# Side-chain edits in a minibinder against a LAGLIDADG homing endonuclease

The surface covered by the binder consisted of a short helical stretch and several neighboring loops, with nonpolar side chains set among charged groups and exposed backbone. It belonged to a LAGLIDADG homing endonuclease from Bacillaceae, and the 91-residue minibinder met it mainly through its second and third helices.

Target sequence: MFLTYEDLSTIFSDIMGTKEFDLDYQTVSLKADLYQPKGLYIPVDSTSCDLQQAIANGAVGVVWEKGRAIPKYTPNHFPVFYTDDPARAVKEVFLAYRAKISGKKMAKKDKTNFLFLDEKLLKEFYETYDNAVIAAKFNKLIEQFREEKE

Starting binder sequence: MSKEFKKDEKKLKKLLLEFAKAAKALDKKKFKKARKKARKQFKKVYLKHMKDGKYADFFFYTNIFIADTTKTTEKRLAALEAAEAFLKNNN

Modelled complex:
């Protein structure tokens, strides 16, 4: 069971591109330079944002910060999910997906792969039910990601 | 459609079909090699031609095709048939 366009449409109210409710997302990436097959790209750092590279690496949708012009080369069918806060959006997408698959036993290959979570972090994030604790973990993760680019 | 894009697209479609055949045959070694070639050619064609907006939908659906061919054994045959139809209908 993968993260879908339909799932994202419940999180984001300002959406452009195709209305492909059955489009599933096999990966979620914060980096443009990673292989992200059938991926949702979430650029959380404006200085490293590269939608062209993300699409070259397999992205088929993007979470985009409001107020920024999206590149003219964006495919007509390409889903764009607008947000005021990309870092918050990462958490919202993960928590919505975790809730969706809660109590279901599935093989790893049948789940959306959050590429910024290694196996240890993924287990911790799936087993942490305290919202304040998981939010703090996401904040720390995003700050580490932003600092590595400086 | 430019003559240069037609040449690049023809090579990419050939590699995508070889990738699909290797996936259907369940040959892990050939599958991994064909996937790598198809991905490399896709990146080259996309980065070279992406400024021309009329190819944008081709690139979007090609990314879906590459991923769907790799991820689901149950739907692999249906994905291959849809992919072959997609590749034929775009030229």

Binder helix 2 lay against target Q52, I55 and A56, while helix 3 crossed the loops bearing target Q26, K38 and P75 to P79. All structures and binding effects here were computed, and only experiments could confirm them. Each trial edited the baseline, meaning the best binder design up to that point.

## 1. L47F/K71Y

Binder L47 rested on target A56, and binder K71 on target Q26. The edited design was a better predicted binder and became the baseline. Both rings kept the old contacts, with F47 also reaching target Q52 and Y71 target F2. Broader aromatic packing probably helped, although neither edit was tested alone.

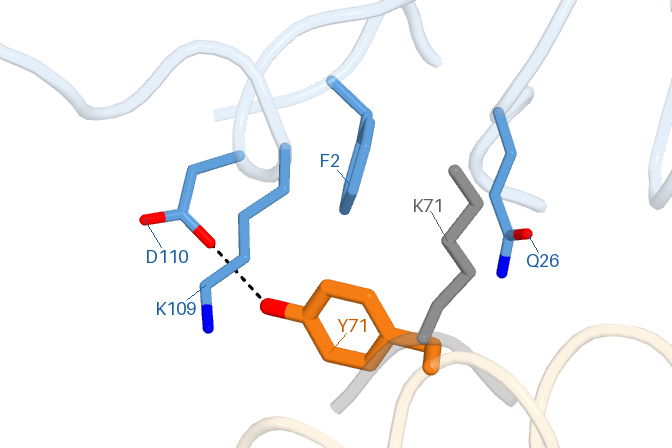
K71Y near target F2, Q26, K109 and D110, with the old side chain gray, the new one orange and target residues blue. Here and below, any dashes link polar atoms that lie close in one sampled model; only those that persist from model to model count as bonds in the text.

## 2. A56T

In helix 3, binder A56 touched target P75. Threonine made a poorer predicted binder and was discarded. It kept that contact and hydrogen-bonded to the backbone of target N76, but binder D68 lost its bond to target Q26. A β-branched residue may have suited this helical position badly.

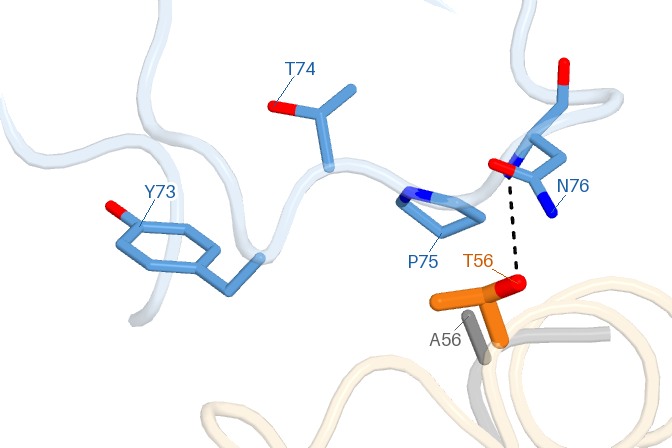
A56T beside target Y73, T74, P75 and N76.

## 3. T72I

Binder T72 had no persistent contact with the target. Isoleucine gave a better predicted binder and was carried forward. It also lacked a stable partner, but binder K75 now met target K109. The benefit was presumably indirect, perhaps through a steadier helix 3.

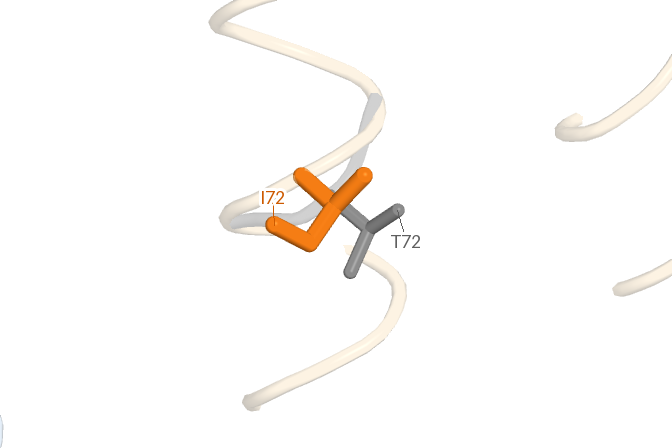
T72I, with no target residue near enough to be drawn.

## 4. R39Y/K43A/F60Y

Binder R39 touched target Y35, and binder K43 lay on target A56 while hydrogen-bonding to target N57. Binder F60 sat among target L23, V60, P75, H77, F78 and P79. The result, a far poorer predicted binder, was dropped. It could not be placed reliably on the target, so loss of the K43 bond was only one possible cause.

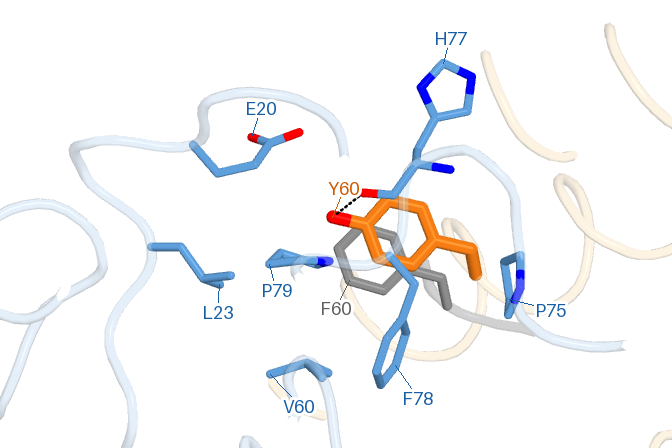
F60Y with target E20, L23, V60 and H77 to P79.

## 5. N63T/A67N/D68W

Binder N63 hydrogen-bonded to the target backbone at I55 and A59, and binder A67 fitted against target P37 and K38. Binder D68 bonded to target Q26 and formed a salt bridge with target K38. This variant was a much poorer predicted binder, and the baseline stood. No dependable binding geometry emerged. Disrupted polar pairings or crowding at binder position 67 could have been responsible.

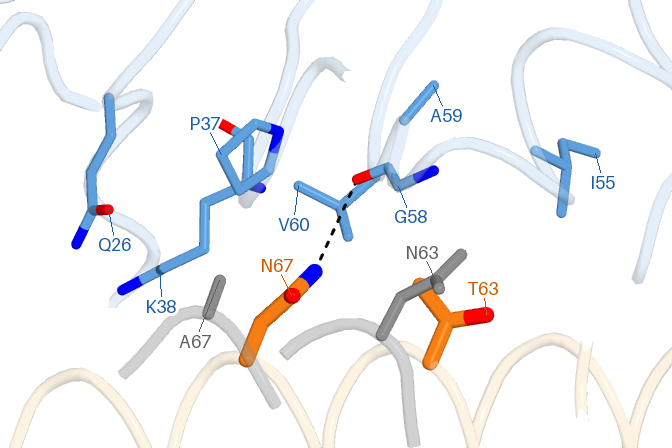
A67N and N63T with target P37, K38, I55, G58 and A59.

## 6. A56L/D57H/F60Y

Binder A56 and D57 touched target P75 and H77, respectively, beside the largely nonpolar patch under binder F60. Predicted binding was about unchanged, and the edits were not kept. L56 stayed on target P75, H57 hydrogen-bonded to target H77, and Y60 exchanged target L23 and P75 for E20. Tyrosine was tolerated here, suggesting that it did not explain trial 4 by itself.

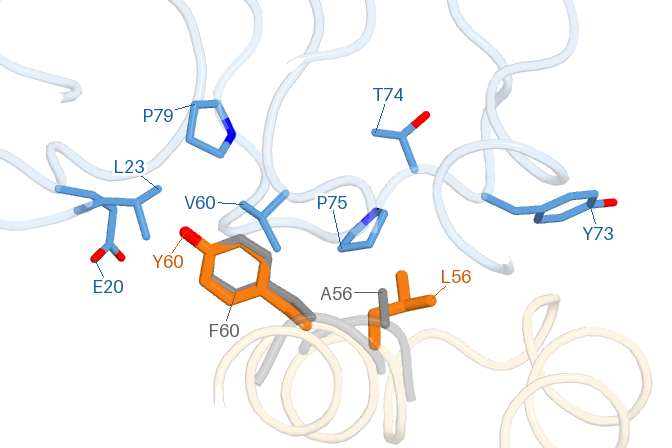
F60Y and A56L among target E20, L23, V60, Y73, P75 and P79.

## 7. M50F/G53P

M50, in the binder's loop, lay against target Q52 and Y73, whereas binder G53 had no regular partner. The variant was a comparable predicted binder, leaving the baseline in place. F50 covered the same target residues and P53 made no lasting contact, so one large hydrophobic side chain apparently stood in for another.

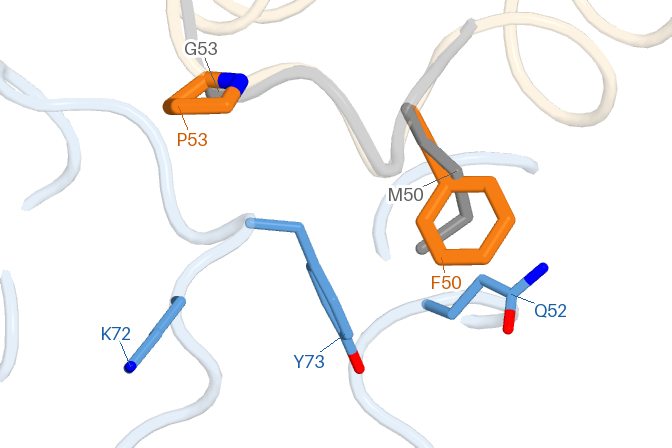
M50F and G53P with target Q52, K72 and Y73.

## 8. F47L/M50F/F60L

Binder F47 touched target Q52 and A56, binder M50 touched target Q52 and Y73, and binder F60 occupied the patch around target V60. Neither a better nor a poorer predicted binder resulted, and the baseline was retained. L47 and F50 preserved their positions' contacts, while L60 reached only target V60, H77 and F78. Partial coverage of the patch seemed sufficient in this combination.

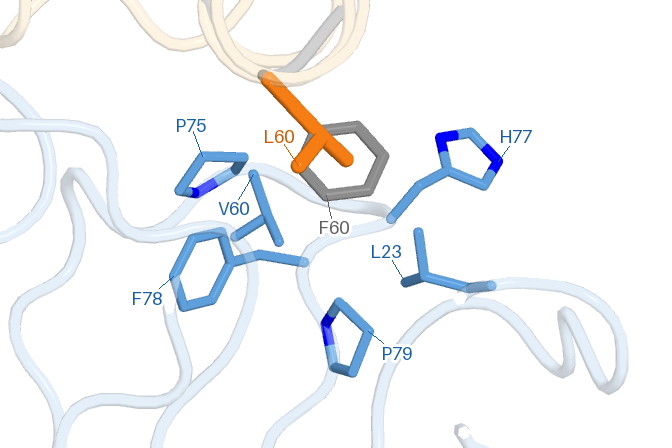
F60L with target L23, V60, P75 and H77 to P79.

## 9. D57E

Binder D57 leaned on target H77. Glutamate yielded a similar predicted binder and was not adopted. The longer side chain hydrogen-bonded to target H77 and to the target backbone at N76 and H77, but binder Y61 lost its bond to target E20. That loss, or the cost of desolvating a carboxylate, may have offset the gains.

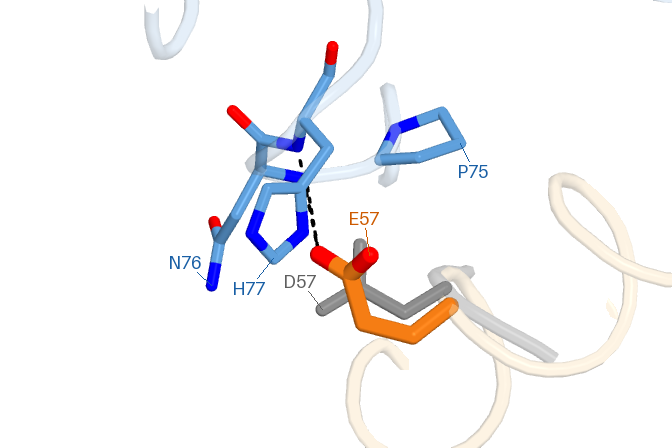
D57E beside target P75, N76 and H77.

## 10. Q41F/Y46F/F60L

Binder Q41 had no consistent contact, and binder F60 covered the patch around target V60. Binder Y46 lay across target Q52, I55 and A56, hydrogen-bonding to the Q52 backbone. Predicted binding held roughly level, so the baseline remained. F46 kept the packing without the bond, and L60 touched only target V60. At binder position 46, the ring appeared to matter more than the hydroxyl.

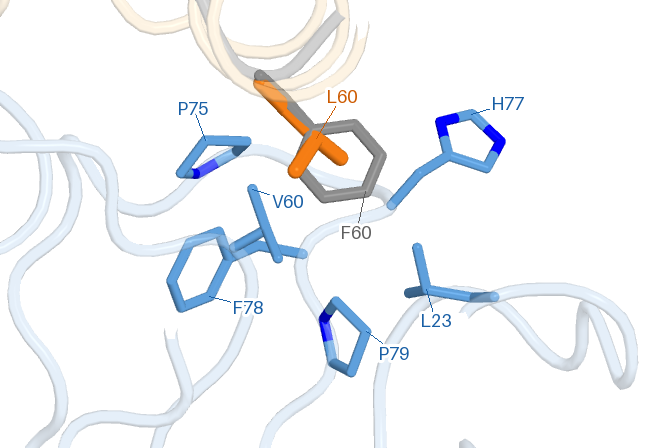
F60L in relation to target L23, V60, P75 and H77 to P79.

## 11. R39W/A56L

Binder R39 and A56 contacted target Y35 and P75, respectively. Together the edits made a far poorer predicted binder and were rejected. W39 additionally reached target N57 and G58, and L56 target Y73, but binder Y71 and K75 lost their respective contacts with target D110 and K109. The added bulk may have tilted the binder. Tolerance of A56L in trial 6 cast suspicion on the tryptophan without isolating it.

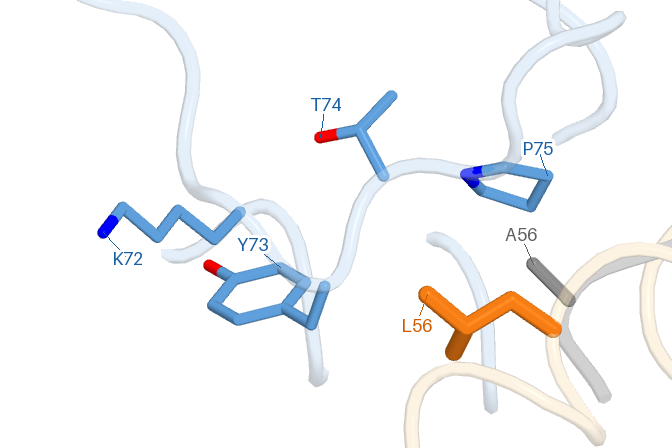
A56L near target K72, Y73, T74 and P75.

## 12. F60E/Y61F

Binder F60 rested on the nonpolar patch, while binder Y61 touched target F21 and hydrogen-bonded to target E20. A much poorer predicted binder resulted and was set aside. Its placement was too uncertain to assign contacts. Burying a charge in the patch would probably be costly, and removing the Y61 hydroxyl may have added to the penalty.

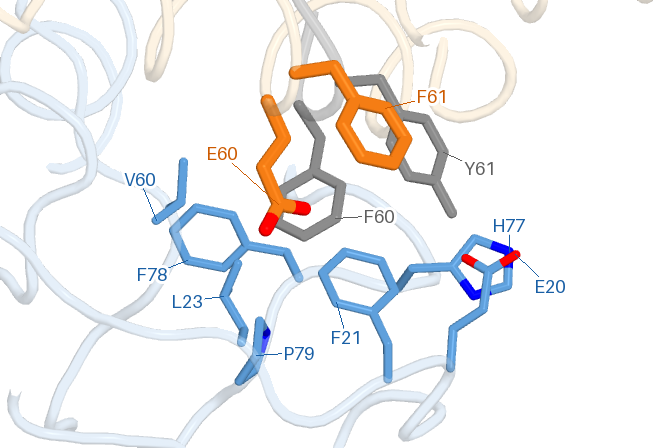
F60E/Y61F laid onto the baseline's pose, with target E20, F21, L23, V60 and F78.

## 13. M50G

Binder M50 spanned target Q52 and Y73. With glycine, the design was a far poorer predicted binder, so methionine stayed. G50 only grazed target Y73, and although binder K51 now met that ring, binder D68 lost its bond to target Q26 and binder Y71 left target F2. Lost packing and a more flexible loop probably unsettled the wider interface.

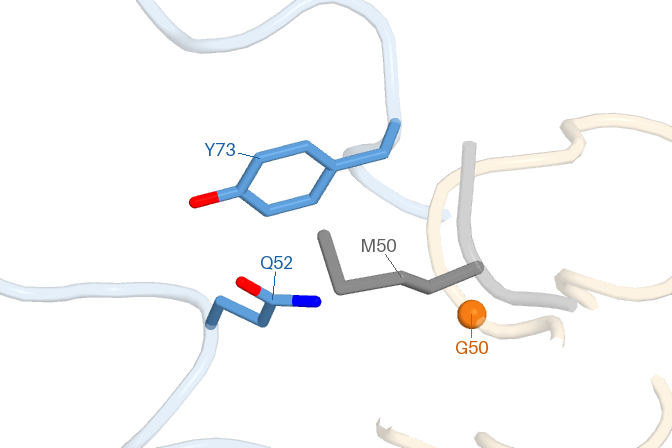
M50G beside target Q52 and Y73.

## 14. F60M/I64M/A67S

Binder F60 sat on the patch around target V60, binder I64 on target F21 and L23, and binder A67 on target P37 and K38. The combination was a much poorer predicted binder and went no further. M60 retained only target P75, H77 and F78, M64 met target L23 and V60, and S67 kept the alanine's partners. Binder Y61 left target E20 and F21, while binder T69 gained target Q26 and P37, suggesting that helix 3 had shifted.

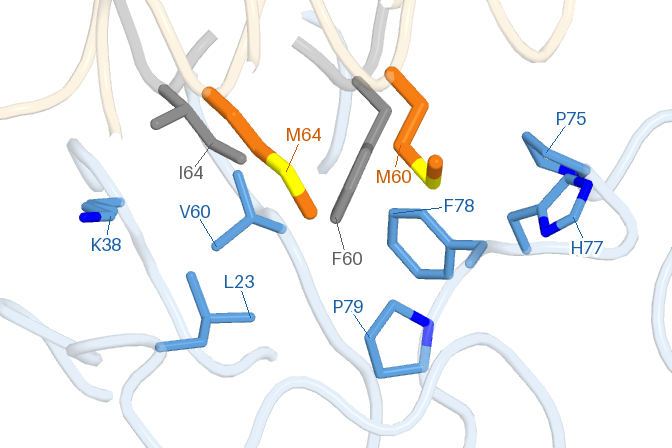
F60M and I64M among target L23, K38, V60, P75, H77 and F78.

## 15. R35H/M50F/L87K

Binder R35 and L87 had no stable target partners, while binder M50 touched target Q52 and Y73. These edits produced a better predicted binder, which became the baseline. H35 lay against target Y35 and hydrogen-bonded to it, F50 kept the methionine's partners, and K87 found none. Binder R39 gained a bond to the backbone of target A56, and binder Y46 one to target Q52, although binder F60 lost target L23 and P75. Since earlier combinations containing M50F were neutral, H35 was a plausible contributor, but no trial isolated it.

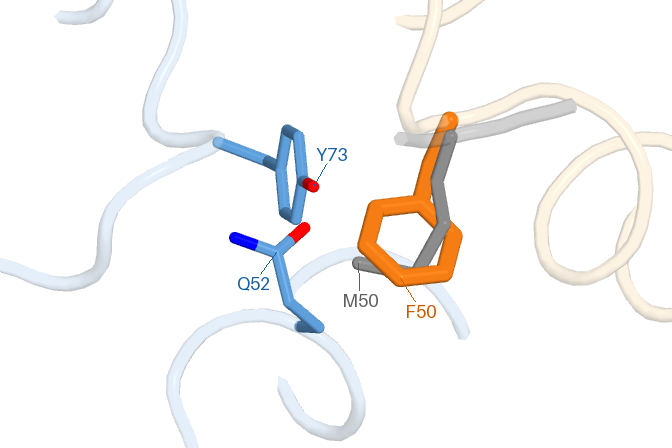
M50F against target Q52 and Y73.

## The resulting design and the target's preferences

The best design came from trial 15 and carried R35H/L47F/M50F/K71Y/T72I/L87K. It was a far better predicted binder than the starting design.

Final binder sequence: MSKEFKKDEKKLKKLLLEFAKAAKALDKKKFKKAHKKARKQFKKVYFKHFKDGKYADFFFYTNIFIADTTYITEKRLAALEAAEAFKKNNN

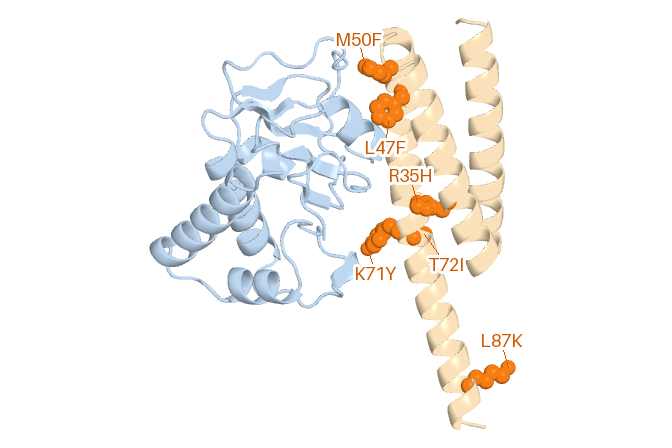
The final complex, with the target pale blue, the binder pale orange and side chains that differ from the start as orange spheres.

The predictions favored large hydrophobic or aromatic side chains at binder positions 46, 47 and 50, covering the target helix from Q52 to A56 and nearby target Y73. Position 50 gave the clearest evidence, accepting methionine or phenylalanine but not glycine. At the edges, the favored combinations placed binder H35 against target Y35, and binder Y71 against target F2 and D110. Isoleucine at binder position 72 helped without a steady contact of its own.

On the target's loops, the predictions accepted phenylalanine, leucine or tyrosine at binder position 60, alongside nonpolar I64 and small A67. The binder's polar contacts through R39, K43, Y61, N63 and D68 appeared worth preserving, although these residues were only replaced in combinations.

The predictions argued against glycine at binder position 50 and threonine at 56 and, less certainly, against bulky aromatics at 39 or a negative charge at 60. Extra local contacts brought no predicted benefit in several designs that lost contacts elsewhere, so the favored side chains were those that fitted the interface as a whole.